The target is a PqqD family protein from Gammaproteobacteria.

Target sequence: MDKTQYFYRTAIFTRKDNQVSLVDIEKPDDTTPMEDWMAIVVSLADGRHTVNELIAYMGSQYRSAPQELEDTLHSVLERLQEGKIVQLSEQAVELPYYLAEPIESLDIEKAKKLIKEDGYIHH

Starting binder: PPDFSSELVRILKEFLSFLGPRFQKSIERGGAFSEESFQEAVRDAERILEENGIDPSLLDLNQ

Backbone model:
Amino acid sequence: MDKTQYFYRTAIFTRKDNQVSLVDIEKPDDTTPMEDWMAIVVSLADGRHTVNELIAYMGSQYRSAPQELEDTLHSVLERLQEGKIVQLSEQAVELPYYLAEPIESLDIEKAKKLIKEDGYIHH
Amino acid sequence: PPDFSSELVRILKEFLSFLGPRFQKSIERGGAFSEESFQEAVRDAERILEENGIDPSLLDLNQ
């Protein structure tokens, strides 16, 4: 994995009662909760951080975080890419409106309109 | 602060617990995740644990 690439989310999320979850805006009961470690990865996936910056941030949480932290993050990011939750880019990415903030901060009708116009698919 | 290796089993269990429901929903919707995708995630988690001298059975995959 090229650690100089930016990572950005491609799935809509909620932040409710300090719980981060992936959500289908058309089926709001269809949620996938994330525990704190995963929630940090997805929260930092704003298109303005590189994989190197993610590794550095996560490493700062531990007294020792050598190669196994990088290996774990690479595995996690690879699976999230396969699931269309995250993507990589060689350049910083400006997220579409409906991915830039948690669903609670959105004008839902505006978000649905833009989702339809862009062809976004919940995975 | 803890060492990362002391958190590794918990982190990998949480990740697989996140992927399991996404895998099931993806199959129902014809999406990107497959059984192979989930099994690859399991193999990666087991490899990471083995490389750190940790028993992979601690993942408790028979939920």
């Amino acid at each position: 994995m090229d650690k100089t690439q930016y990572f950005y989310r491609t799935a809509i999320f909620t932040r409710k009662d300090n719980q981060v979850s992936l959500v289908d805006i058309e089926k709001p009961d269809d949620t996938t909760p994330m525990e704190d470690w995963m929630a940090i990865v997805v929260s930092l996936a704003d298109g303005r951080h590189t994989v190197n910056e993610l590794i550095a941030y996560m490493g700062s949480q531990y007294r020792s975080a050598p190669q196994e932290l990088e290996d774990t993050l690479h595995s996690v990011l690879e699976r999230l890419q396969e699931g269309k939750i995250v993507q990589l880019s060689e350049q910083a990415v400006e997220l579409p409106y409906y991915l830039a903030e948690p669903i609670e901060s959105l004008d839902i009708e505006k978000a649905k309109k833009l989702i339809k116009e862009d062809g976004y698919i919940h995975h | 602060p803890p060492d990362f290796s002391s958190e590794l089993v918990r982190i990998l269990k949480e990740f697989l617990s996140f992927l399991g429901p996404r895998f099931q929903k993806s199959i129902e919707r014809g999406g990107a995740f497959s059984e192979e995708s989930f099994q690859e995630a399991v193999r990666d988690a087991e490899r990471i644990l083995e490389e750190n001298g940790i028993d992979p059975s601690l993942l408790d995959l028979n939920q």

Every structure and outcome here is a computed prediction, untested by experiment.

The first mutant is K25E+A32R+E40L. The binder's Lys25 (first helix) and Glu40 (second helix) form salt bridges with target Asp30 and Arg79 respectively, while its loop residue Ala32 rests against target Lys84. Under these edits, predicted affinity goes down. Both bridges vanish, and the new Arg32 puts a positive charge beside Lys84. Any of these changes could be responsible, and the start remains the running best.

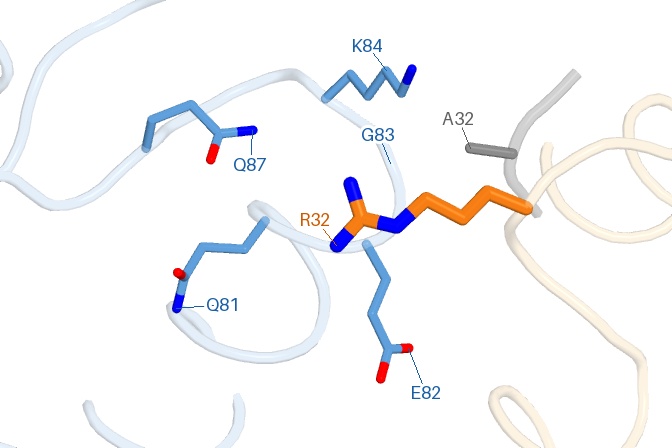
A32R near target Gly83 and Lys84, with the old side chain gray, the new one orange and target residues blue. In every panel, a dashed line is a polar contact in that particular model; a bond that most other predictions lack is treated as absent in the text.

F4D alters the beginning of the first helix, where binder Phe4 nestles among target Trp37, Tyr62, Glu68, Leu69 and Thr72. The predicted effect is greatly reduced target engagement. No reliable bound arrangement emerges, probably because aspartate removes a broad nonpolar surface and brings negative charge near Glu68.

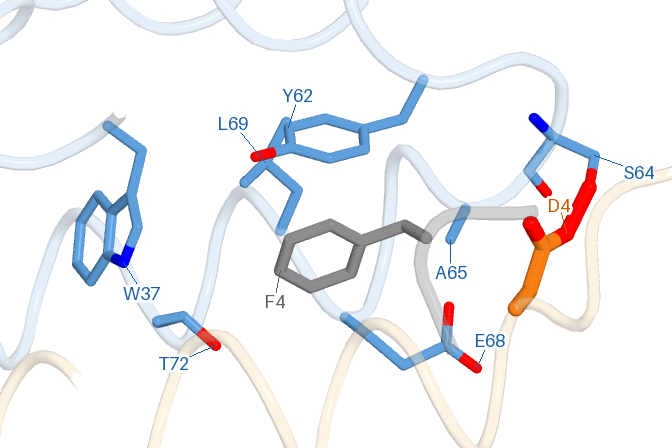
F4D among target Trp37, Tyr62, Glu68 and Leu69.

F4R+R22S+I48T replaces the same ring, along with binder Arg22, which touches target Leu22, Thr32 and His123, and binder Ile48, which lies on target Asp71 and Thr72. When you put these edits into the binder, predicted affinity falls sharply. The complex cannot be modelled with confidence. Losing Phe4 may be enough, but the edits are not separated.

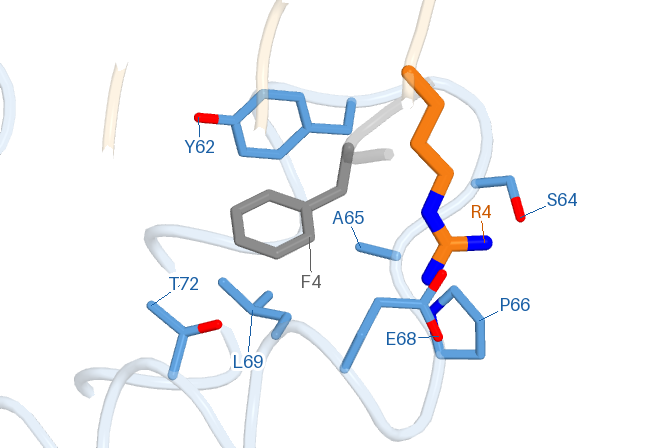
F4R laid onto the earlier design's pose, near target Tyr62, Glu68 and Leu69.

D3N+F4D+E40Y changes binder Phe4 together with Asp3 and Glu40, the salt-bridge partners of target Arg63 and Arg79. With these edits engineered in, the target is expected to find the binder a far looser partner. Its placement is uncertain, as with F4D alone, so the other two edits offer no evident rescue.

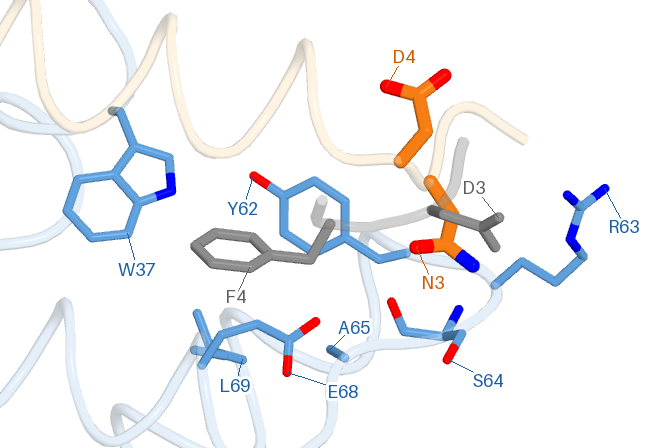
F4D and D3N overlaid on the earlier pose, beside target Tyr62 and Arg63.

F4W+L8V+F15M varies three nonpolar binder residues: Phe4, Leu8, which only grazes target Thr72, and Phe15, which presses on target Met38, Val76 and Arg79. Predicted binding worsens greatly. Trp4 keeps the old ring's neighbours and Val8 still grazes Thr72, but Met15 misses Arg79. Elsewhere, binder Asp3 loses its salt bridge and Phe18 loses target Leu80, although binder Arg10 gains a bridge to target Asp36. Shape seems to matter as well as greasiness, though no single edit can be blamed.

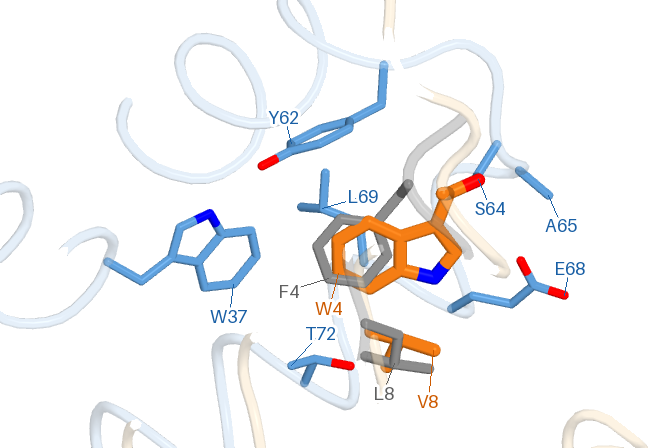
F4W and L8V near target Trp37, Tyr62 and Thr72.

A41Q lengthens binder Ala41, whose methyl group on the second helix meets target Arg79. Under A41Q, computed affinity goes down steeply. No dependable pose is found, which suggests that the helix lies too close to Arg79 to admit a longer side chain.

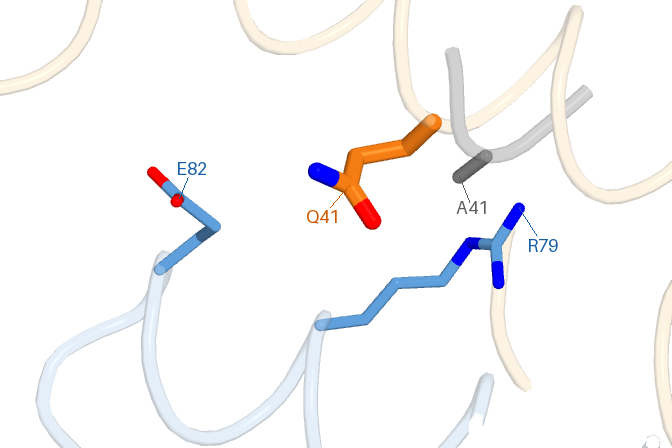
A41Q beside target Arg79 and Glu82.

F15D replaces the binder ring that contacts target Met38, Val76 and Arg79. Modelled engagement is much reduced relative to the running best. The binder has no convincing placement, plausibly because burying a carboxylate against methionine and valine strips away its water with little in return.

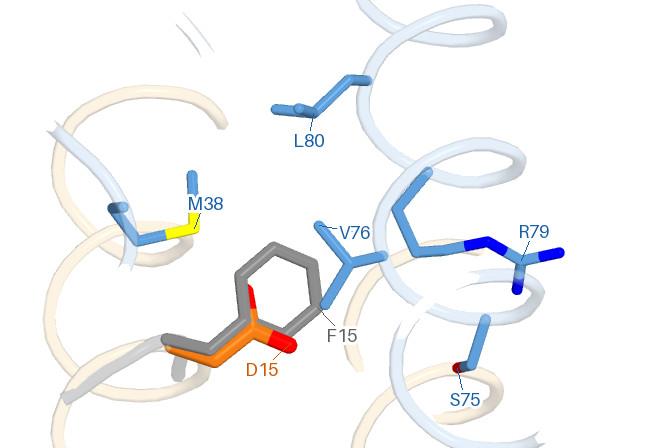
F15D laid onto the earlier pose, among target Met38, Val76 and Arg79.

I11M changes binder Ile11, which leans on target Trp37 from the first helix. When you put it in, predicted affinity rises, and this mutant becomes the running best. Met11 still meets Trp37. Binder Glu14 now hydrogen-bonds to that tryptophan and Phe15 reaches both it and target Leu80, while binder Arg22 leaves target Leu22. Flexible, unbranched methionine may let its neighbours settle more closely.

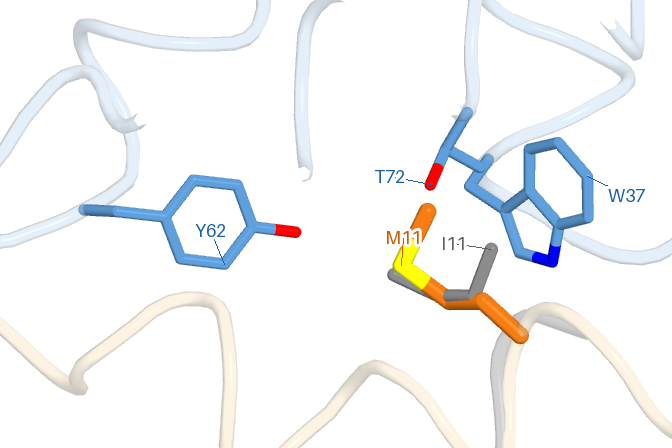
I11M with target Trp37, Tyr62 and Thr72.

R22F replaces binder Arg22, which now lies against target Thr32 and Ile85 and hydrogen-bonds to the backbone of His123. The target is predicted to find this mutant an essentially unchanged partner, so the edit is not kept. Phe22 contacts target Leu22, Gly83, Ile85 and His123, while binder Phe15 loses Leu80. The new packing may roughly repay the lost interactions.

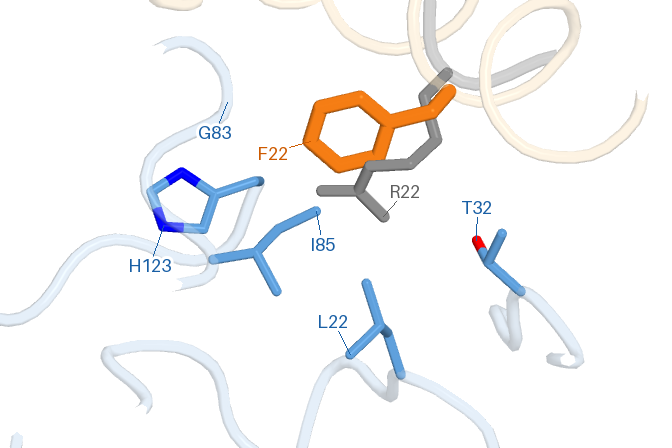
R22F among target Leu22, Ile85 and His123.

A41R returns to the binder alanine facing target Arg79. Computed binding with A41R worsens severely, leaving no trustworthy pose. Repulsion between the arginines could contribute, but neutral glutamine was also very costly, so crowding is the likelier common cause.

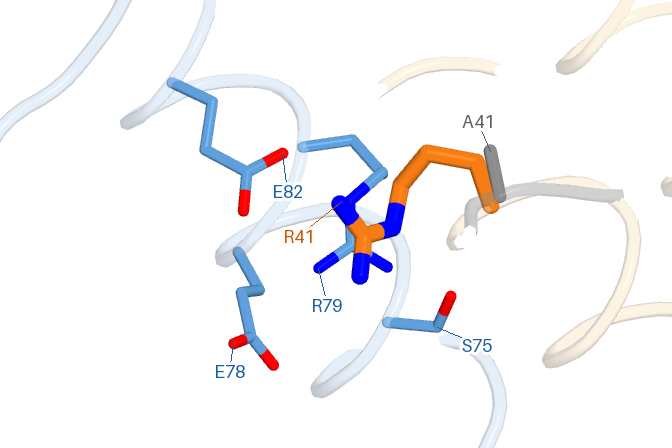
A41R overlaid on the earlier pose, near target Glu78, Arg79 and Glu82.

F15K+F18V+R29N edits the binder's first helix. Phe15 touches target Trp37, Val76, Arg79 and Leu80; Phe18 sits among target Leu22, Thr32, Met34, Met38, Leu80 and Ile85; and Arg29 pairs with target Asp30. Under these edits, predicted affinity drops a long way, and the bound position is unresolved. Taking two rings off a largely nonpolar surface is a plausible cause, though each edit's share is unknown.

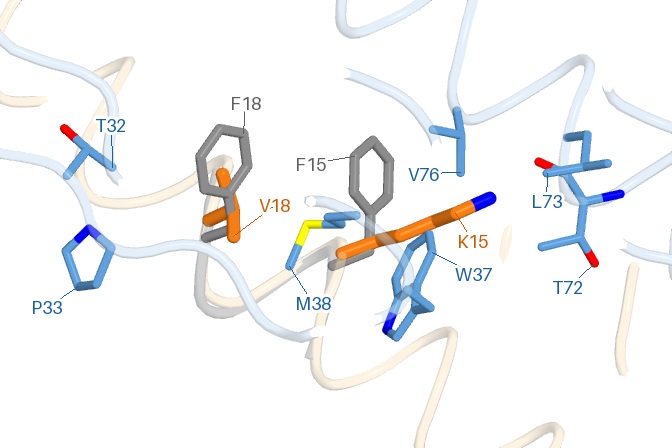
F18V and F15K placed on the earlier pose, near target Trp37, Met38 and Val76.

L8E changes binder Leu8, which just brushes target Glu68 and Thr72. The expected effect on engagement is a large reduction, with no credible complex. Such light contacts do not explain it. Glutamate might repel Glu68, or leucine might support the binder's own fold.

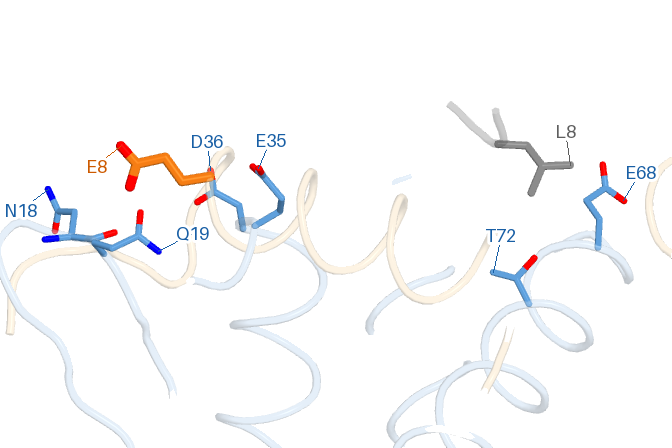
L8E superimposed on the earlier pose, with target Glu68 and Thr72.

P21R replaces binder Pro21, a first-helix residue with no consistent target contact. When you make this edit, modelled affinity rises, and it joins I11M in the running best. Arg21 hydrogen-bonds to the backbone of target Pro33, and binder Arg22 trades target Ile85 for Leu22. The gain could come from the new bond or from relieving the helix of a proline, which lacks a backbone NH.

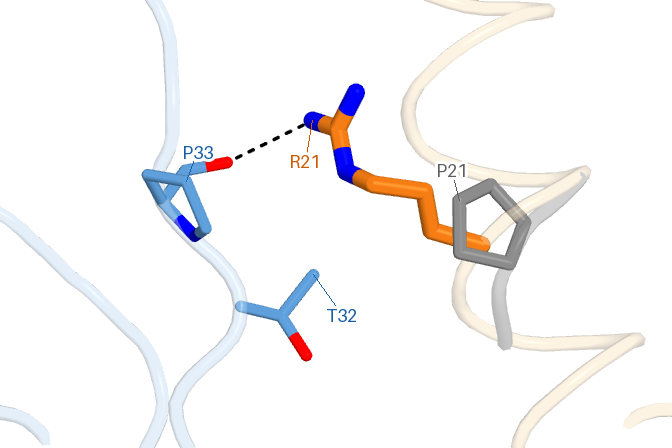
P21R beside target Thr32 and Pro33.

F4Y+F15Y+A41W enlarges three binder residues: Phe4 by target Tyr62 and Leu69, Phe15 by target Trp37, Val76 and Arg79, and Ala41, also by Arg79. The target is expected to find this a much looser partner. No pose is well supported. Tryptophan fits the suspected crowding at position 41, so the cost of the two added hydroxyls cannot be read separately.

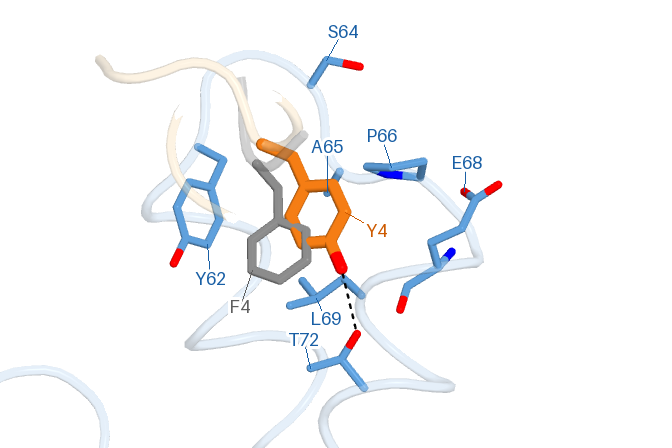
F4Y among target Tyr62, Glu68 and Leu69.

D3E+F15W+N52A alters binder Asp3, in the opening loop and bonded to target Arg63 and Ser64, along with Phe15 and the second helix's Asn52, which touches target Glu68. Predicted binding improves, and all three edits enter the running best. Trp15 keeps the old ring's partners and adds target Met38 and Leu80. Glu3 retains both bonds and also lies along Arg63, while Ala52 hardly reaches Glu68. Some contacts disappear, including that of binder Phe4 with target Thr72. Fuller nonpolar packing by tryptophan is an appealing explanation, but no mutant isolates it.

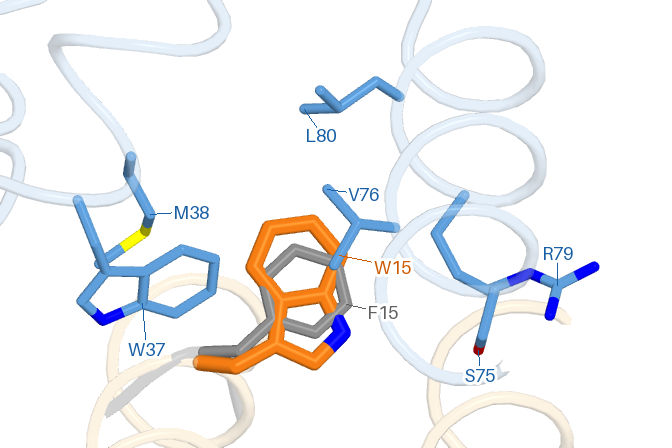
F15W among target Trp37, Met38, Val76, Arg79 and Leu80.

K25Y+S37R+A52H changes binder Lys25, now bonded to target Asp30, Thr31 and Thr32, binder Ser37, hydrogen-bonded to target Glu82, and the lightly engaged Ala52. Under these edits, computed affinity plunges, and the binder cannot be placed reliably. Losing lysine's polar network may matter, as may the added bulk at the other two sites.

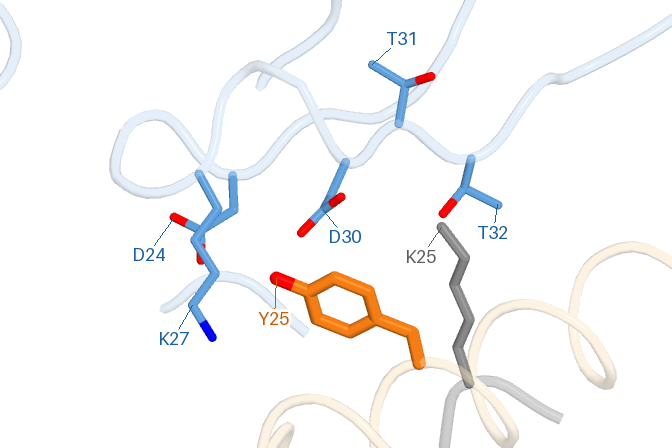
K25Y near target Asp30, Thr31 and Thr32.

S37E changes only that second-helix serine facing target Glu82. Predicted engagement is greatly reduced relative to the running best. Glu37 still touches Glu82, but a hydrogen bond has given way to neighbouring negative charges, which probably repel. Its greater length may also be unwelcome.

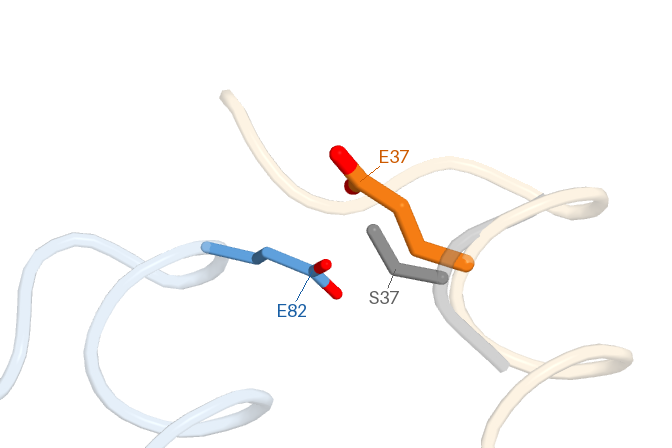
S37E beside target Glu82.

I48M replaces binder Ile48, which rests on target Asp71 and Thr72 from the second helix. When you put it in, predicted affinity falls markedly. Met48 keeps both partners and binder Pro2 regains target Tyr62, so the contacts do not account for the loss. Isoleucine's compact, branched shape may simply fit better.

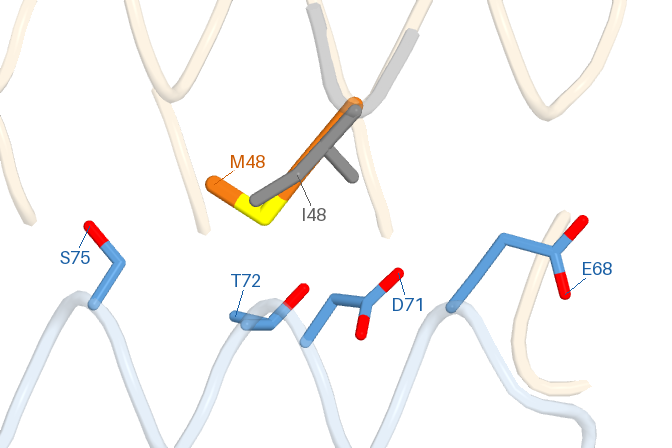
I48M near target Asp71 and Thr72.

The best design overall carries D3E+I11M+F15W+P21R+N52A. Its interface is modelled with confidence, and it is predicted to bind far better than the start.

Final binder: PPEFSSELVRMLKEWLSFLGRRFQKSIERGGAFSEESFQEAVRDAERILEEAGIDPSLLDLNQ

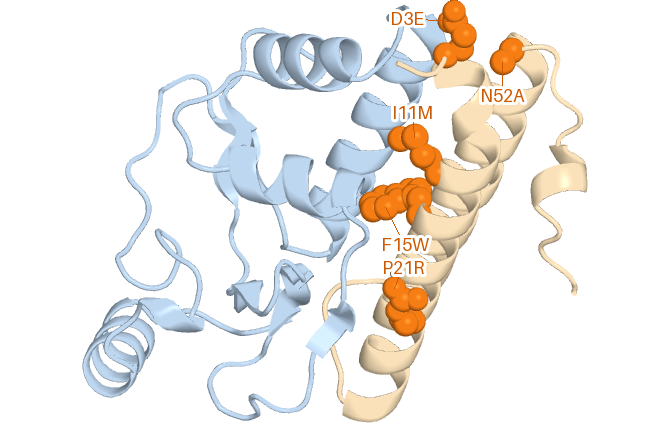
The whole final complex, with the target pale blue, the binder pale orange and side chains that differ from the start as orange spheres.

For this target, the predictions favor a nonpolar stripe along the binder's first helix: Phe4 against target Tyr62 and Leu69, Met11 against Trp37, a large aromatic at position 15 over Met38, Val76 and Leu80, and Phe18 by Met34 and Ile85. The evidence for Trp15 and Phe18 comes from contacts and combined edits. On the second helix, they favor tiny Ala41 against target Arg79 and branched Ile48 against Asp71 and Thr72.

Around this core, the favored design has an acidic residue at position 3 for target Arg63, Arg21 for the target backbone at Pro33, Lys25 and Arg29 for target Asp30, and small, neutral Ser37 for target Glu82. Binder position 22 accepts arginine or phenylalanine. The predictions argue against negative charge at binder positions 4, 8, 15 and 37, against bulk at 41, and against assuming that one nonpolar side chain can stand in for another.